# Mutating a nanobody against the flagellar chaperone FliS

FliS is a bacterial secretion chaperone that binds flagellin before its export. The site considered here lies on its helices, where hydrophobic side chains sit beside charged ones.

Target sequence: MQNPQEVYMKKWLETASPVEIVIALYEKMESLLKDIVEMYEKEGENRDTKKEVELANRVSEILYYLKGTLDMKRGGEVAKNLNQFYGICISQLSKAMAEKNLELYKDLLKAIGEMKDAWQEVRKKTG

Starting nanobody: QVQLQESGGGLVAAGGSLRLSCAASGNTFSRLLMGWYRQAPGKERELVASINSYGSTNYADSVKGRFTISRDNAKNTVYLAMASLKPEDTAVYYCAAARFRGKLTAPLFRLLVDYWGQGTQVTVSS

A model of the two together, with the target as the first chain:
């Protein structure tokens, strides 16, 4: 049995806004990419390549999810630009994996971080 | 940093009951979204039930009315009470956790999972 304060807090916290979900997905991608970058920097050729592929595939899944959820009909130029951004990210991720290219992973991580910052500004303005 | 350990699996006759437990290490349990997945041989893992840090629950259609997820934050433990078990419930059951406070659909929980347990076998005989 929940007291009134708990019911209020539970109701307020049971759902994340769409922007909160987007930011959580970006944070996850950053975490995964940071793990890959660290793996390259500390382990190099001795790194666990099966784990690298697993981590990169999770980033890919998140990118496809984000791209697939865009409202292209109502989103206008913003949705178009995000769709293009996610396509570029997917392509760069694939290239980084195929070429085993640390610098491409780092570039992707930076781009994801910058877009996350933009989403955080959106949250501030709508919150 | 969080380790998850399942227990309570075993062999049970159809129509029977089992209660699974998942103990979590560390001091962040109260902030975790917890869930139970299962994986039958040859199938993908599927979300069975989830419970967020505030007690809000979600269930797969296949287990609604038969399974109950609950949590005890003082014991850092999440439970899955399984009743009216069917042979189709036979699977390895995995505890999973995400550092997320809100409610998530099954696809989103899968994308955001941070920690997995090693699994416990549940076998339901006909």
């Amino acid at each position: 049995m929940q007291n009134p304060q708990e019911v209020y807090m539970k109701k307020w916290l049971e759902t994340a806004s769409p922007v909160e979900i987007v930011i959580a997905l970006y944070e996850k991608m950053e975490s995964l990419l940071k793990d890959i970058v660290e793996m390259y920097e500390k382990e190099g050729e001795n790194r666990d390549t099966k784990k690298e592929v697993e981590l990169a595939n999770r980033v890919s899944e998140i990118l496809y999810y984000l791209k697939g959820t865009l409202d292209m009909k109502r989103g206008g130029e913003v949705a178009k630009n995000l769709n293009q951004f996610y396509g570029i990210c997917i392509s760069q991720l694939s290239k980084a994996m195929a070429e085993k290219n640390l610098e491409l992973y780092k570039d992707l991580l930076k781009a994801i971080g910058e877009m996350k910052d933009a989403w955080q500004e959106v949250r501030k303005k709508t919150g | 940093q969080v380790q998850l350990q399942e227990s309570g699996g075993g062999l049970v006759a159809a129509g029977g009951s089992l209660r699974l437990s998942c103990a979590a290490s560390g001091n962040t349990f109260s902030r975790l979204l917890m869930g139970w997945y299962r994986q039958a041989p040859g199938k993908e893992r599927e979300l069975v039930a989830s419970i967020n840090s505030y007690g809000s629950t979600n269930y797969a259609d296949s287990v609604k009315g038969r399974f109950t997820i609950s949590r005890d934050n003082a014991k850092n433990t999440v439970y899955l009470a399984m009743a009216s078990l069917k042979p189709e419930d036979t699977a390895v059951y995995y505890c999973a956790a995400a550092r997320f406070r809100g409610k998530l659909t099954a696809p989103l929980f899968r994308l955001l999972v941070d920690y997995w347990g090693q699994g416990t076998q549940v076998t339901v005989s006909s």

All structures and effects described here came from computation, and none was measured in an experiment. Residues are numbered sequentially along each chain, without an antibody numbering scheme.

The starting nanobody relied mainly on CDR3, with F100, L108, L111 and L112 supplying packing and V113 and D114 making polar contacts. In CDR2, Y54 and S56 touched a stretch near the target's N-terminus. Each variant was built on the best design so far and compared with it.

## N52L, F100I, R101K and V113T

Originally, the binder's F100 packed against target A24, and its V113 backbone hydrogen-bonded to target R58. N52 and R101 only grazed target E14 and L13, respectively.

The predicted effect of these mutations on binding was a large impairment. No reliable bound structure emerged. Isoleucine may have been a poor substitute for the flat ring of F100, but the four changes could not be separated.

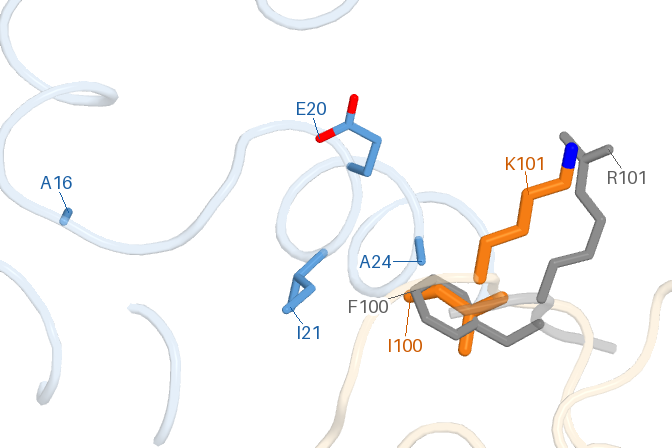
F100I and R101K near target A16, E20, I21 and A24, with old side chains in gray, new ones in orange and target residues in blue. These views use one predicted model apiece and draw its polar contacts as dashes; a bond that most other predictions lack is treated as absent in the text.

## Y54N, K103R, L112Y and D114R

The binder's Y54 lay against target K10 and L13, and K103 brushed target E14. L112 packed on target A24, L25 and K28, while D114 formed a salt bridge with that same lysine.

Per the model, this variant probably lowered affinity sharply, and its position on FliS was uncertain. D114R put a positive charge where an acid had paired with a lysine, so repulsion was plausible, and tyrosine may have crowded the space L112 filled.

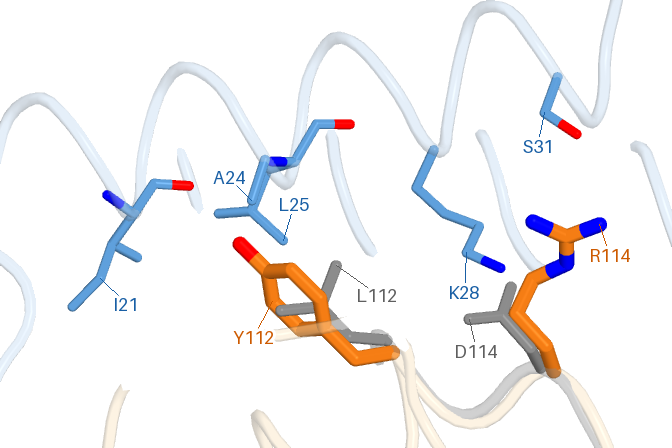
L112Y and D114R laid onto the earlier design's pose, near target A24, L25 and K28.

## G102F and V113Q

The binder's G102 made only glancing contact with target L13, and V113 bonded to target R58 through its backbone.

The pair appeared to impair predicted binding severely, leaving no dependable pose. Glycine allows backbone angles that other residues resist, so replacing it may have distorted CDR3. Glutamine also made position 113 polar.

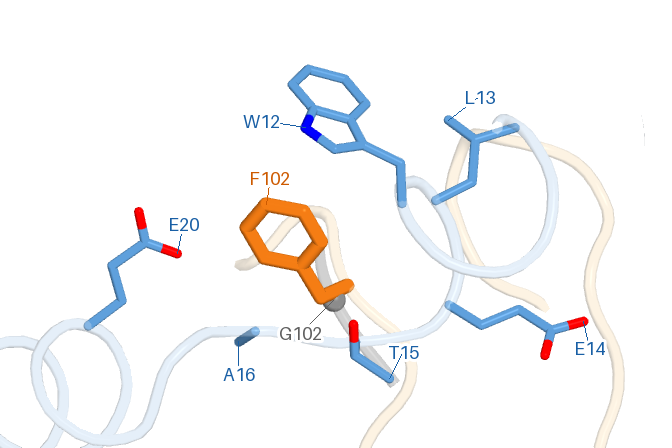
G102F near target W12, L13, E14, T15 and A16.

## G102R, L108I, L111V and L112S

Along with G102, this variant replaced three CDR3 leucines. L108 had packed on target I21, L25 and Y65, and L112 on target A24, L25 and K28. L111 had contacted target L25, E61, I62 and Y65, with a backbone hydrogen bond to target R58.

The computed outcome was a major setback, with no convincing complex. All three leucines had converged on target L25, and shortening two of them probably removed much of that hydrophobic cover.

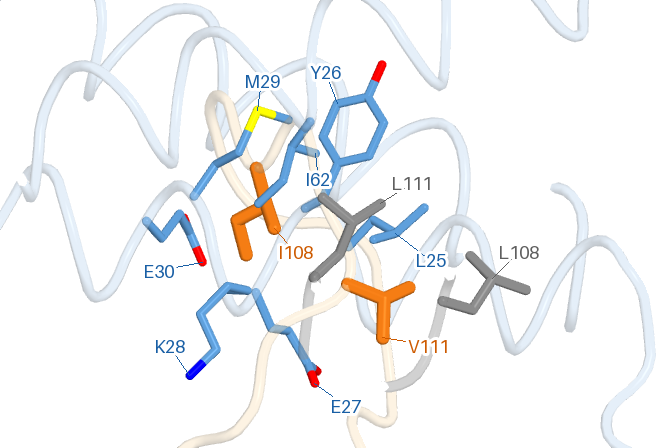
L111V and L108I laid onto the earlier design's pose, near target L25, K28 and I62.

## N52S, P107I, L108V and V113I

The binder's N52 skimmed target E14, and P107 had no lasting contact. L108 rested on target I21, L25 and Y65, and the V113 backbone bonded to target R58.

According to the model, these mutations probably boosted affinity, and the variant became the best design so far. I107 now packed on target Y65, as did the smaller V108, which gave up the leucine's other contacts. I113 kept the backbone bond, S52 made no steady contact, and Y54 gained packing on target E14. Adding an aliphatic neighbor for the tyrosine ring may have helped, though no mutation was tested alone.

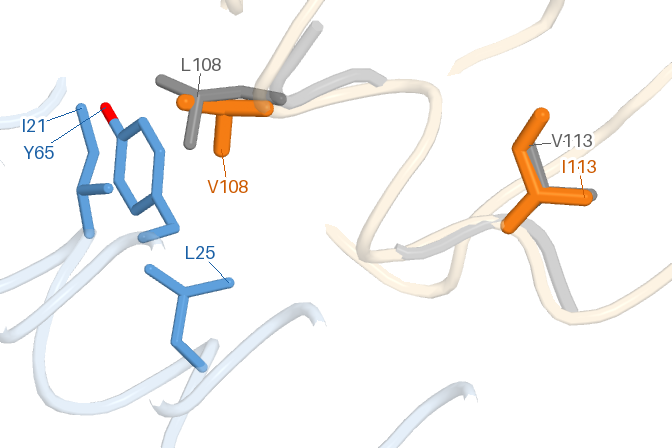
L108V and V113I, with target I21, L25 and Y65.

## Y54L and L111S

In the updated binder, Y54 leaned on target E14, and L111 sat among target L25, E61, I62 and Y65.

These mutations appeared to weaken modelled binding greatly, and the nanobody could not be placed with confidence. Serine is small and polar, so it would likely have left a gap where leucine had covered hydrophobic surface.

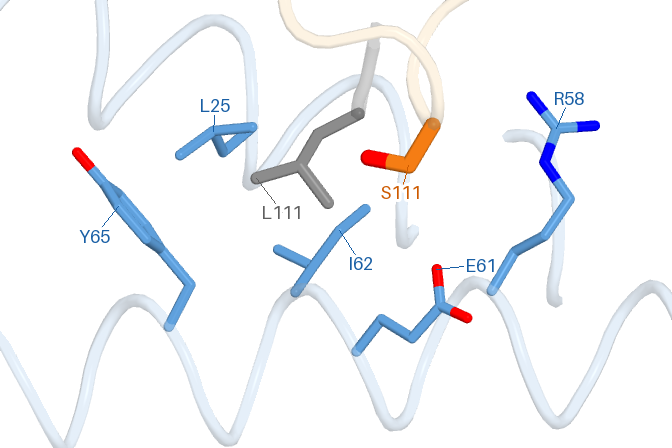
L111S near target L25, R58, E61, I62 and Y65.

## Y54P, S56G, F100M and L104Q

The binder's Y54 and S56 both touched target E14. F100 packed on target A16 and A24, and L104 on target I21.

The prediction was a steep loss of binding. P54 and G56 made no steady contacts, and binder K103 lost its backbone hydrogen bond to the backbone of target E14. M100 reached target I21 and A24, Q104 stayed on target I21, and binder R110 gained a salt bridge with target E61. Letting go of E14 and setting a polar amide against isoleucine may have outweighed that new bridge.

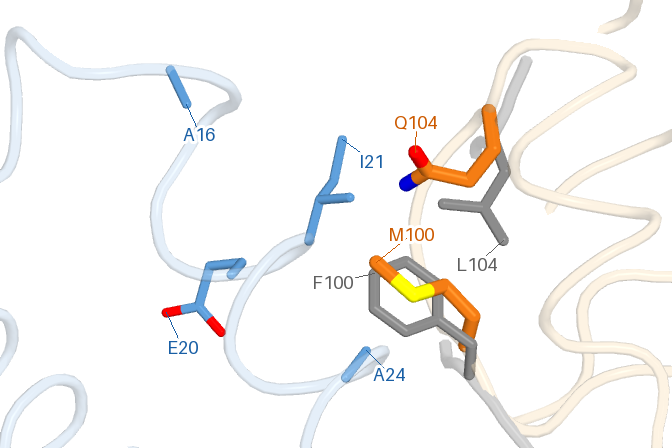
F100M and L104Q near target A16, E20, I21 and A24.

## T28I, G102T, V108M and F109L

The binder's T28, in CDR1, and F109 had no persistent target contacts. G102 grazed target E14, and V108 packed on target Y65.

Per the model, affinity probably fell a long way, and no trustworthy pose remained. The old contacts explained little, although losing G102 may again have changed the loop's shape.

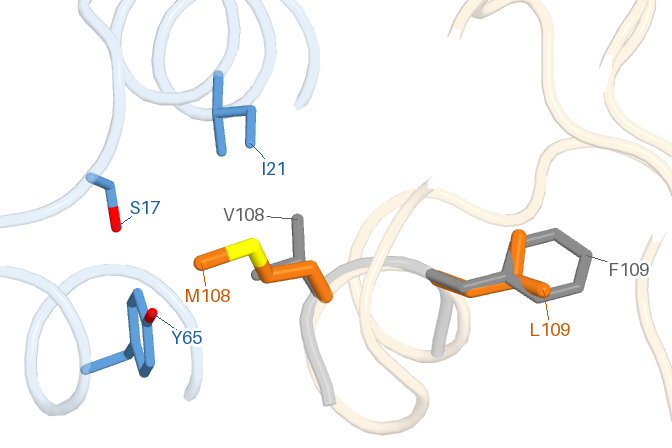
V108M and F109L near target S17, I21 and Y65.

## Y54F, S56A, L111V and L112K

The binder's Y54 and S56 lay against target E14. L111 packed on target L25, E61, I62 and Y65, and L112 on target A24, L25 and K28.

This set appeared to damage predicted binding badly, with no settled arrangement on FliS. Valine has less reach than leucine, and L112K would have brought a positive charge beside both hydrophobic surface and target K28. Either could have contributed.

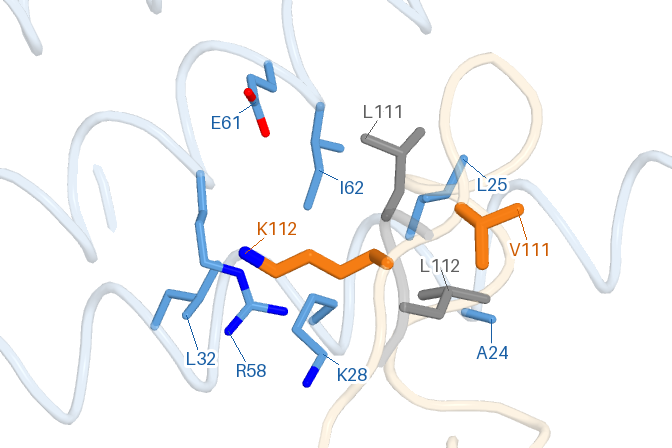
L111V and L112K laid onto the earlier design's pose, near target A24, L25, K28, E61 and I62.

## G102Y and L111W

Both mutations introduced aromatic rings. The binder's G102 had just reached target E14, while L111 had filled the space between target L25, E61, I62 and Y65.

The expected effect on binding was a large impairment, and the model found no reliable pose. Smaller residues at 111 had also accompanied losses, suggesting a need for leucine's particular fit, though the glycine replacement was another possible cause.

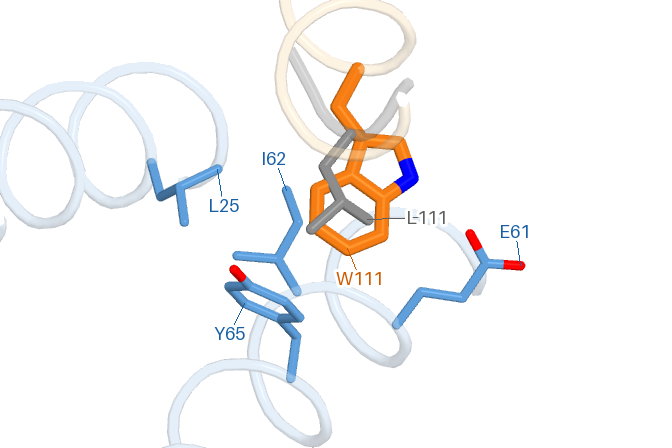
L111W near target L25, E61, I62 and Y65.

## L33V, L104A, V108L and I113V

The binder's L33, in CDR1, had no steady target contact. L104 packed on target I21, V108 on target Y65, and the I113 backbone bonded to target R58. The last two mutations restored starting residues.

The model indicated that this variant probably lowered affinity. L108 regained target I21 and L25, binder R110 paired with target E61, and V33 stayed out of contact. However, A104 lost target I21, and the V113 backbone bond moved to target K28. Binder F100 left target A16 and A24, and Y54 left target E14. Trimming L104 may have let the loop shift, costing more than the restored leucine recovered.

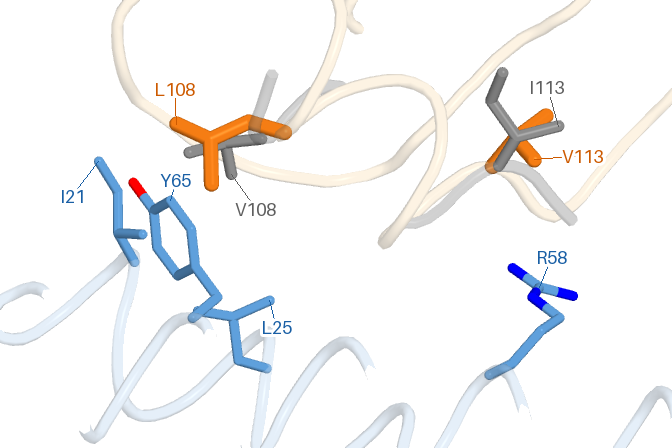
V108L and I113V, with target I21, L25, R58 and Y65.

## T105D and R110K

Neither T105 nor R110, both in the binder's CDR3, touched the target consistently in the best design so far.

The pair appeared to improve predicted binding and was carried forward. D105 made no steady contact, and K110 only brushed target E61. Lysine beside glutamate is electrostatically reasonable, but so was arginine, and the contacts did not explain the gain.

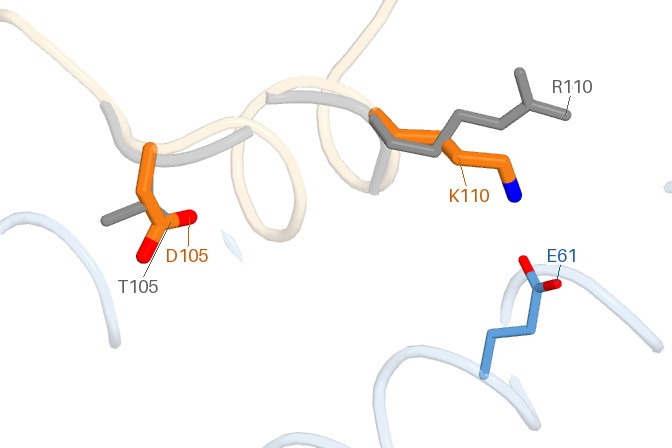
R110K and T105D, with target E61.

## L33V and R101K

The binder's L33 in CDR1 and R101 in CDR3 both lacked stable contact with FliS.

The computed result was an improvement in binding, making this the best design so far. Neither new residue engaged the target, but binder L111 regained its backbone hydrogen bond to target R58, while binder S56 lost a hydrogen bond to target E14. An indirect adjustment of CDR3 was one possible reason. Each mutation had appeared in an earlier losing variant, showing how a group's result can mislead about its members.

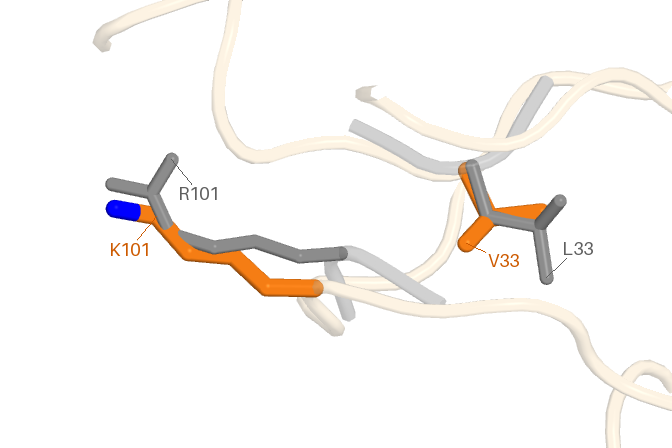
R101K and L33V, with no target residue close enough to be drawn.

## L111I and D114E

The binder's L111 packed on target L25, E61, I62 and Y65 and bonded through its backbone to target R58. D114 held the salt bridge with target K28.

Per the model, these conservative mutations probably reduced affinity drastically. I111 kept target L25, I62 and Y65 but lost target E61, and the backbone bonds from both 111 and 113 to target R58 disappeared. E114 only grazed target K28. Moving a branch point and lengthening an acid seemed enough to spoil the geometry, even with hydrophobicity and charge preserved.

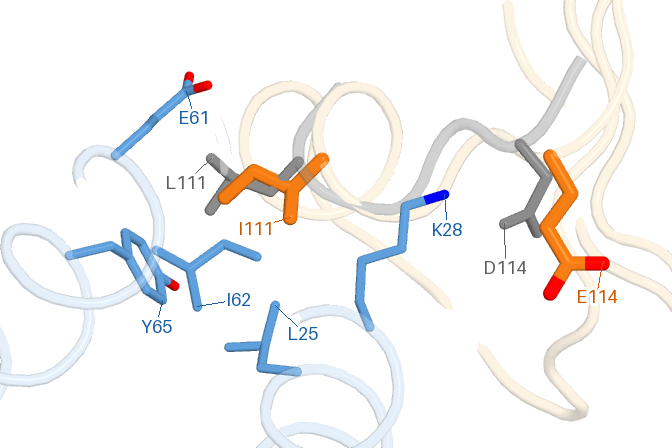
L111I and D114E near target L25, K28, E61, I62 and Y65.

## L111Y and I113T

The backbones of the binder's L111 and I113 both bonded to target R58, with the leucine side chain nestled among target L25, E61, I62 and Y65.

This pair appeared to impair modelled binding heavily, yielding no credible complex. Tyrosine may have been too bulky for the leucine's space, and threonine made position 113 more polar, as in the other poorly performing variant that carried it.

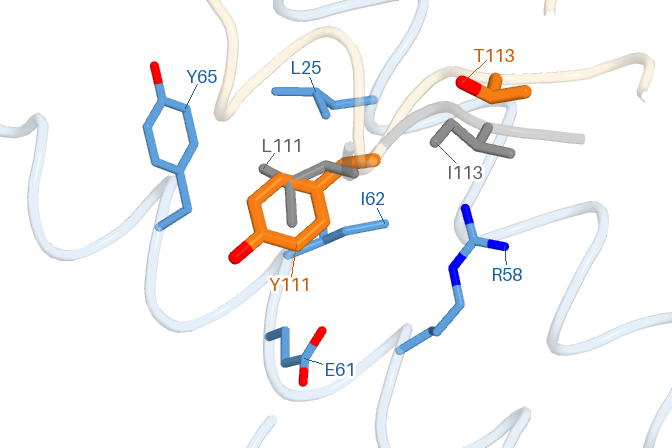
L111Y and I113T near target L25, R58, E61, I62 and Y65.

## The resulting design and what FliS wants from a binder

The best design overall carried L33V, N52S, R101K, T105D, P107I, L108V, R110K and V113I. Its predicted binding was far better than that of the starting nanobody, and its interface was modelled with confidence.

Final nanobody: QVQLQESGGGLVAAGGSLRLSCAASGNTFSRLVMGWYRQAPGKERELVASISSYGSTNYADSVKGRFTISRDNAKNTVYLAMASLKPEDTAVYYCAAARFKGKLDAIVFKLLIDYWGQGTQVTVSS

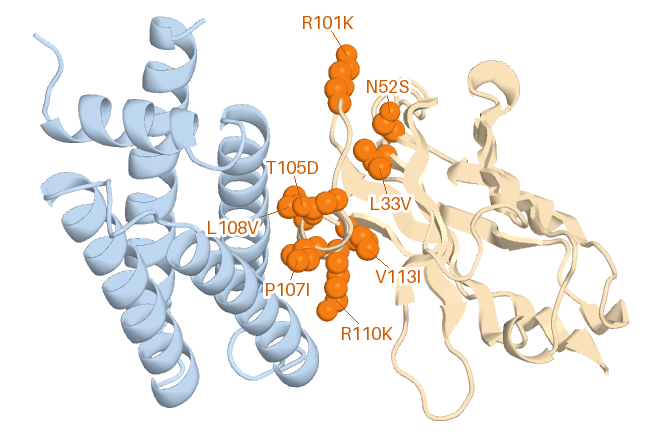
The whole final complex, with FliS in pale blue, the nanobody in pale orange and side chains that differ from the start as orange spheres.

The predictions favored a CDR3 that covered the hydrophobic helical surface with closely fitting side chains. In the final design, F100 lay on target E20, I21 and A24. The branched aliphatic I107 and V108 met target Y65, with V108 also reaching target I21. L111 fitted among target L25, E61, I62 and Y65, and L112 covered target A24, L25 and K28. Polar contacts completed the interface: the backbones of L111 and I113 bonded to target R58, and the short acid D114 paired with target K28.

The predictions disfavored every variant that replaced the binder's Y54, F100, G102, L104, L111, L112 or D114, or made position 113 polar. Because mutations always came in groups, these are associations, with the most repeated evidence at L111. The modelled results favor keeping that leucine, its neighbor L112 and the aspartate, avoiding positive charge opposite target K28, and seeking gains through modest changes around this core.